The target is GTP pyrophosphokinase: MATLEKAIMIAALAHKGQVDKAGEPYVLHPLRVMLKMSEMDDRIVAVLHDVVEDSHWTLKKLRAKGFSDVIVEAIDSLTKRSDESYNDFVSRAAANTIGRRVKLADIEDNSDLSRISNPTDRDYQRLEKYQCATKIIEGYKT

The starting binder is a nanobody: EVQLVESGGGVVQPGGSLRLSCVASRITVSTSAMAWYRQTPGNQRDWLATIFSLGLTAYADSVKGRFTVSRDNAKNTVYLQMNSLRPEDTALYYCRDLYRGYWGQGTLVTVSS

The predicted pose of the binder on its target:
Amino acid sequence: MATLEKAIMIAALAHKGQVDKAGEPYVLHPLRVMLKMSEMDDRIVAVLHDVVEDSHWTLKKLRAKGFSDVIVEAIDSLTKRSDESYNDFVSRAAANTIGRRVKLADIEDNSDLSRISNPTDRDYQRLEKYQCATKIIEGYKT
Amino acid sequence: EVQLVESGGGVVQPGGSLRLSCVASRITVSTSAMAWYRQTPGNQRDWLATIFSLGLTAYADSVKGRFTVSRDNAKNTVYLQMNSLRPEDTALYYCRDLYRGYWGQGTLVTVSS
């Protein structure tokens, strides 16, 4: 059975050398998202949510490492597909119970302009995109 | 023993205003995303507004421009200011901690002449 510690180790190795817009280690992003969660499965999904998108990890490799189908399906819901619009992606994430909670925290972390030393008009315009994504997620009827 | 306790509901005329409060215990509202929902009998709960830990807000189209979500961190309290109330705003109003999944018990708002 895969642990939170294993998930953190995978994320750290998968994001090694990646940086965010402020020049900080990218791995700090999934770690901040993880720390907003309260349930263990949510934490594992949060810390791994970008490893398929941003590295050579696959859903099959994650399953082989002992992560449950619940966790792997949630990570899949958080992994954008090549032919998918952003809004369709957000809707698909919202349909997964864990994916919905993690995507909200992901959006909040991405909306934090305080980590950007000189925010541009484009940075503020991205906040509009995130407000729209929040409406899609919170307005999603199950 | 987390509790979210809503208050401020009541009976108001169309066009009137109310401010709802959600007081949290055993959790800190400023470290989570806090939201307001409402429910009419026989229907699912409808999302209205969210305030994120960093202060970013989002609103459902049905209430945008009429309702304002806000927070007082010193009182560990989230508010929903409701203006220009309509009969269709009559519902049971709930506060929720979105990251942790907690719900309040609700406060009733009735808009009628």

The site is mostly helical. Target L104, A105 and I107 offer a nonpolar patch beside the acidic E108 and D112, while another stretch presents Q131, T134, K135 and E138. The nanobody meets this surface with CDR2, CDR3 and part of its framework. Numbering runs sequentially along each chain, with no antibody scheme. All structures and outcomes here are computed rather than measured, so real binding may differ.

Each step makes one change to the reference, the best design so far. The first is R100L in the binder's CDR3, where arginine rests against target S38. Predicted binding is about the same, and the reference stays. Leucine keeps that contact, which apparently needs no charge, while binder L54 loses a backbone hydrogen bond to target E108.

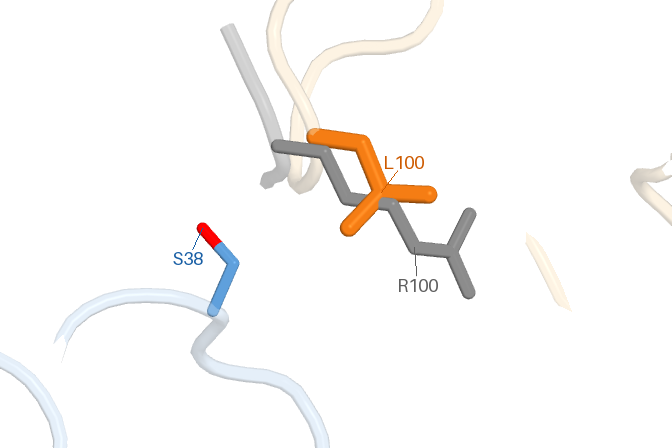
R100L beside target S38, with the old side chain gray, the new one orange and the target blue. Each close-up shows one of several predicted models, with close polar atoms joined by dashes; a bond that most other predictions lack is treated as absent in the text.

L54K changes a CDR2 leucine that lies against target E108 and D112 and hydrogen-bonds to E108 through its backbone. Predicted binding is much stronger, and this becomes the reference. Lysine keeps only the D112 contact, but binder F52 now reaches target I107 and binder Y99 settles against E108. A positive side chain probably suits this acidic patch better than a hydrophobic one.

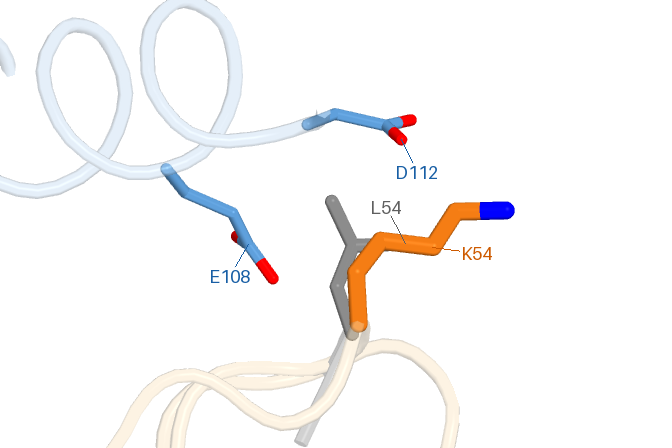
L54K with target E108 and D112.

Next comes T57K, at a CDR2 threonine whose backbone hydrogen-bonds to target Q131. The prediction hardly moves, so threonine stays. Lysine makes the same bond, as expected of a contact that does not use the side chain.

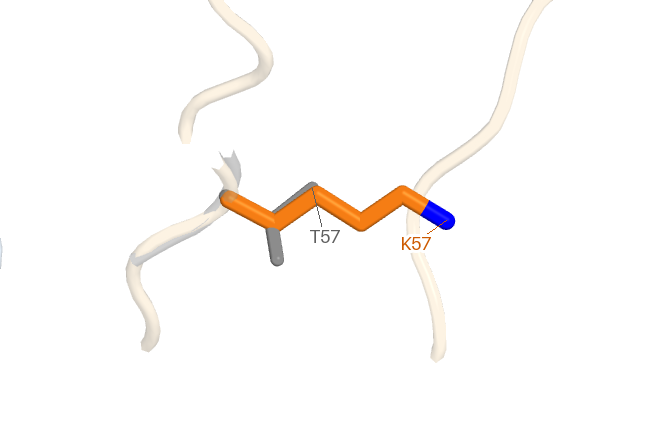
T57K, with no target residue near enough to draw.

F52A removes a CDR2 ring that touches target L104, I107, E108 and T134. The result is much weaker predicted binding. Alanine reaches only E108, the pose shifts, and binder K54, L56 and Y99 all lose contacts. The ring may therefore help seat its neighbors as well as cover nonpolar surface.

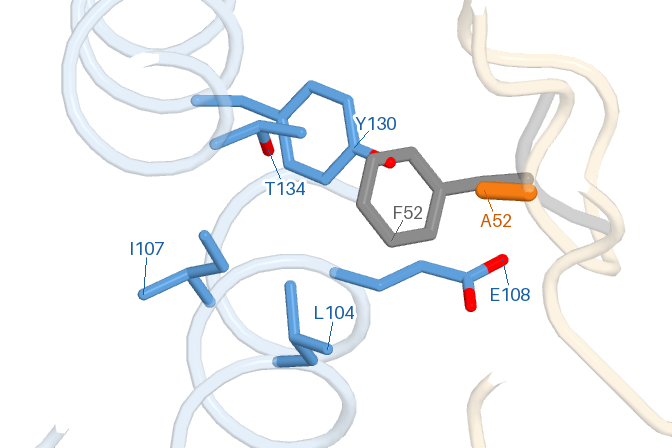
F52A with target L104, I107, E108, Y130 and T134.

F52H puts a smaller, polar ring in place of the same phenylalanine. Predicted binding is weaker. Histidine retains target L104, E108 and T134 and adds a hydrogen bond to T134, but misses I107. Binder S53 and L56 also gain contacts, yet these additions seem not to repay the lost hydrophobic coverage.

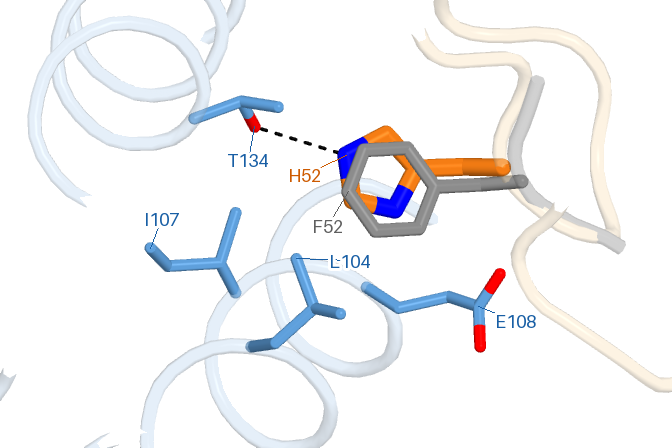
F52H with target L104, I107, E108 and T134.

In CDR3, G101D replaces a glycine that has no steady contact with the target. Predicted binding comes out stronger, and D101 joins K54 in the reference. The aspartate only grazes target R101, while binder R96 now sits near the similarly charged target R100. An acid may complement this basic area, though the contacts alone do not explain the gain.

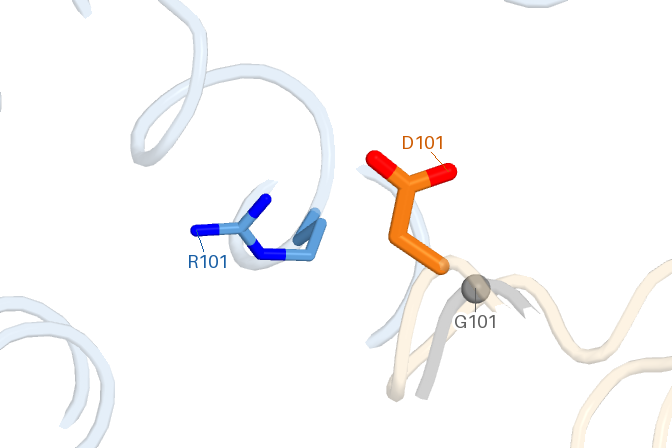
G101D beside target R101.

F52I tries a branched aliphatic side chain where the binder's ring meets target L104, I107, E108 and T134. This gives weaker predicted binding. Isoleucine touches only E108, although binder A33 gains contact with L104 and binder S53 with E108. Hydrophobicity alone appears insufficient without the ring's shape.

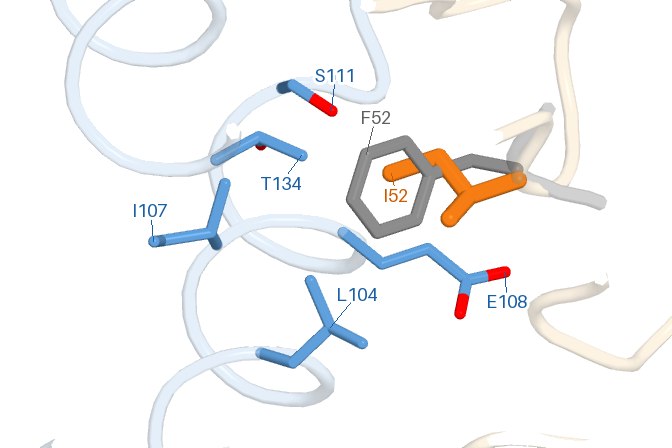
F52I with target L104, I107, E108, S111 and T134.

K54D reverses the charge of the binder lysine, which in the current reference both touches target D112 and forms a salt bridge with it. Predicted binding is much weaker. The complex cannot be modelled with confidence, so there are no new contacts to read. Repulsion from target E108 and D112 is plausible, and fits the earlier advantage of lysine over leucine.

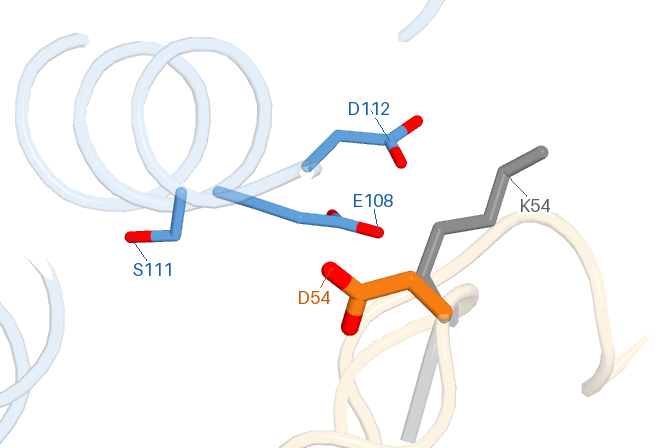
K54D with target E108, S111 and D112.

L56R alters a CDR2 leucine that leans on target Q131. Binding is predicted to be much weaker. Arginine instead touches and hydrogen-bonds to target S111, and binder T50 and A58 lose contact with target T134. The new bond probably comes at the expense of CDR2's fit along that helix.

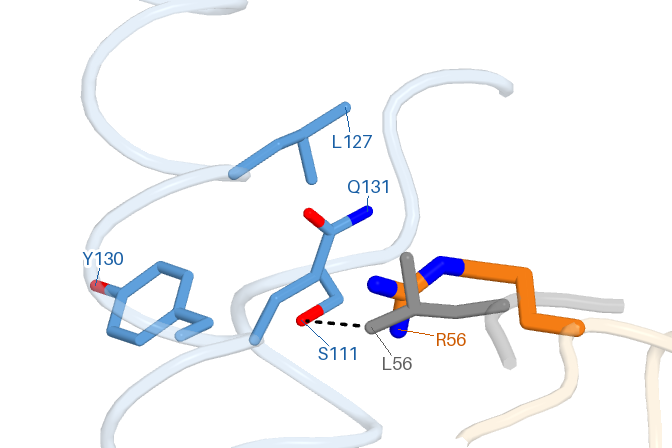
L56R with target S111, L127, Y130 and Q131.

F52M substitutes a flexible chain for the binder ring that spans target L104, I107, E108 and T134. Much weaker predicted binding follows. Methionine keeps E108 and T134 but loses L104 and I107. Like alanine, histidine and isoleucine, it covers less of the nonpolar patch than phenylalanine, a likely shared cause.

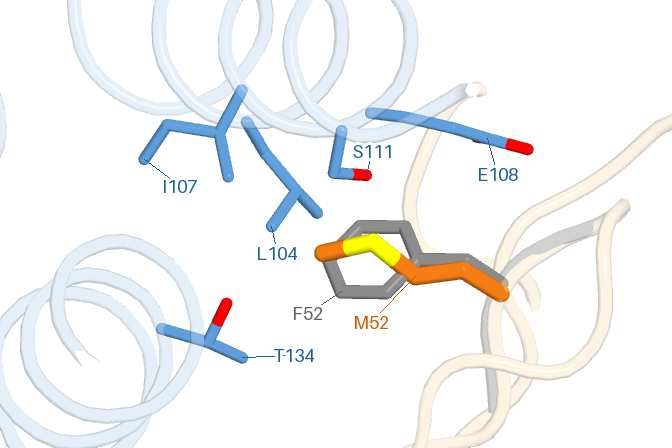
F52M with target L104, I107, E108, S111 and T134.

R96D reverses the charge of the CDR3 arginine lying near target R100. Predicted binding is weaker. The like-charge pairing disappears, but aspartate finds no steady partner, and binder T50, F52 and L98 lose touch with target T134, L104 and E138, respectively. The arginine may support the surrounding interface despite its awkward neighbor.

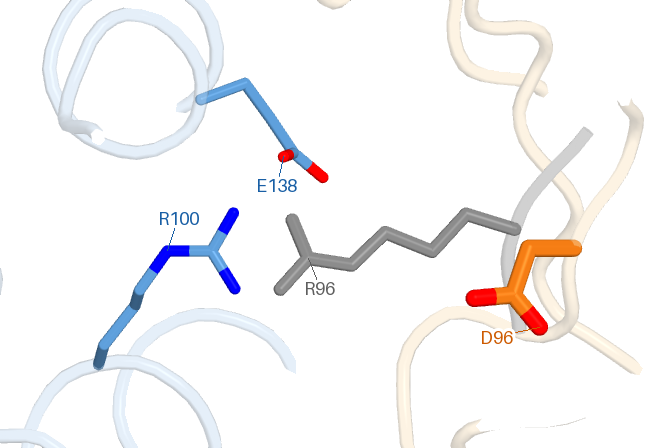
R96D with target R100 and E138.

T57L returns to the binder threonine whose backbone bonds to target Q131. Predicted binding is essentially unchanged, and the reference stands. The bond survives, though binder Y99 loses its packing against target E108. As with lysine, the side chain at position 57 seems to matter little.

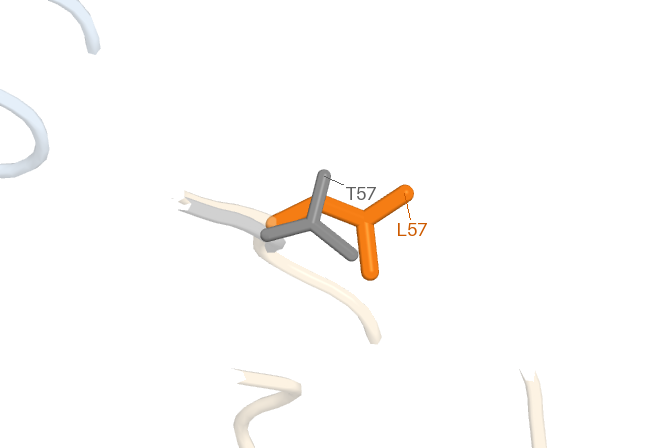
T57L, with no target residue near enough to draw.

Y99F removes the hydroxyl from a CDR3 tyrosine that nestles among target K36, M37, L104, A105 and E108 and hydrogen-bonds to E108. Predicted binding holds level, so tyrosine remains. Phenylalanine loses the bond but preserves all the packing, suggesting that the ring does most of the work.

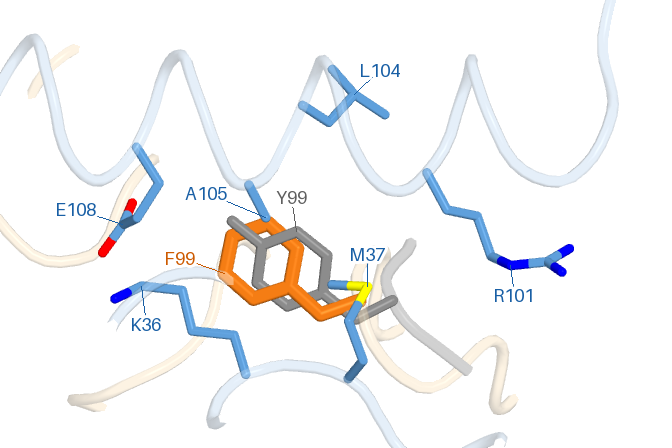
Y99F with target K36, M37, R101, L104, A105 and E108.

Y99H exchanges the same tyrosine, with the same partners, for histidine. Here predicted binding is weaker. Histidine still hydrogen-bonds to target E108 but packs only against K36 and A105, and binder F52 and L98 both lose target L104. Together with Y99F, this suggests that a broad nonpolar ring is worth more than the hydrogen bond.

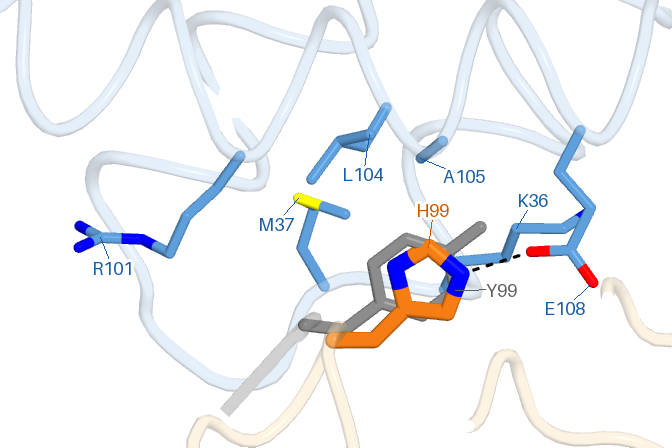
Y99H with target K36, M37, R101, L104, A105 and E108.

S53K lengthens a CDR2 serine that hydrogen-bonds to target E108 through both backbone and side chain. The prediction is for much weaker binding. Only the backbone bond remains, no salt bridge forms, and binder F52 loses target L104. A short hydroxyl probably fits E108 in a way that lysine cannot, despite its complementary charge.

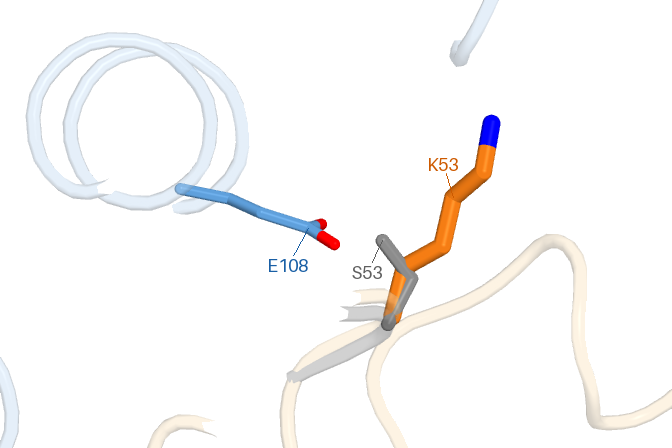
S53K beside target E108.

R100N replaces the binder arginine that now only brushes target S38. Predicted binding turns out weaker. Asparagine hydrogen-bonds to S38 and binder R96 gains a salt bridge with target E138, while binder Y99 stops packing against target E108. That loss is tolerated with T57L, so the contacts leave this outcome unexplained.

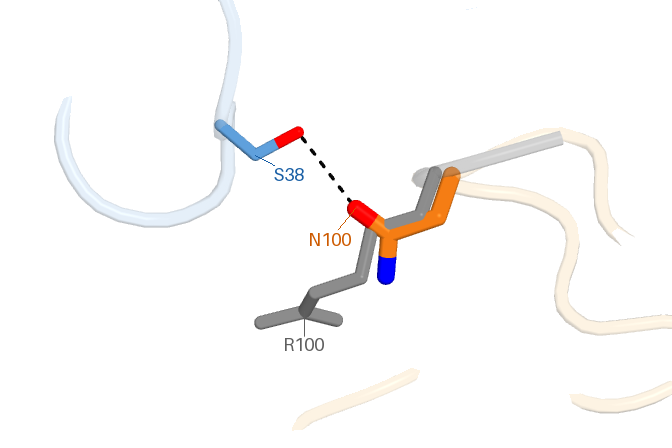
R100N beside target S38.

The best design carries L54K and G101D, with a confidently modelled interface and much stronger predicted binding than the start: EVQLVESGGGVVQPGGSLRLSCVASRITVSTSAMAWYRQTPGNQRDWLATIFSKGLTAYADSVKGRFTVSRDNAKNTVYLQMNSLRPEDTALYYCRDLYRDYWGQGTLVTVSS

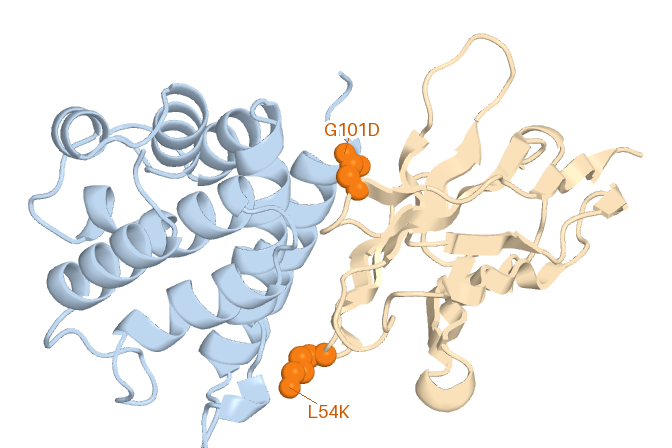
The whole final complex, with the target pale blue, the binder pale orange and the side chains from L54K and G101D as orange spheres.

Against this target, the predictions favor large aromatic rings over the nonpolar patch: phenylalanine at binder position 52, and tyrosine or phenylalanine at 99. They favor serine at 53 to bond with target E108, lysine at 54 beside target D112, and leucine at 56 against target Q131. In CDR3, they prefer aspartate to glycine at 101 and arginine to aspartate at 96. Binder position 57 tolerates varied side chains, and 100 accepts leucine but fares worse with asparagine.

The modelled interface also draws on residues left untested. Binder Y37, W47 and L98 meet target E138, while binder D46 and D61 form salt bridges with target K141 and K135, respectively.

The predictions disfavor an acid at binder position 54, long basic side chains at 53 and 56, histidine at 52 or 99, and loss of the ring at 52. A new hydrogen bond or a better charge match is not expected to help much if it disturbs the packing around it.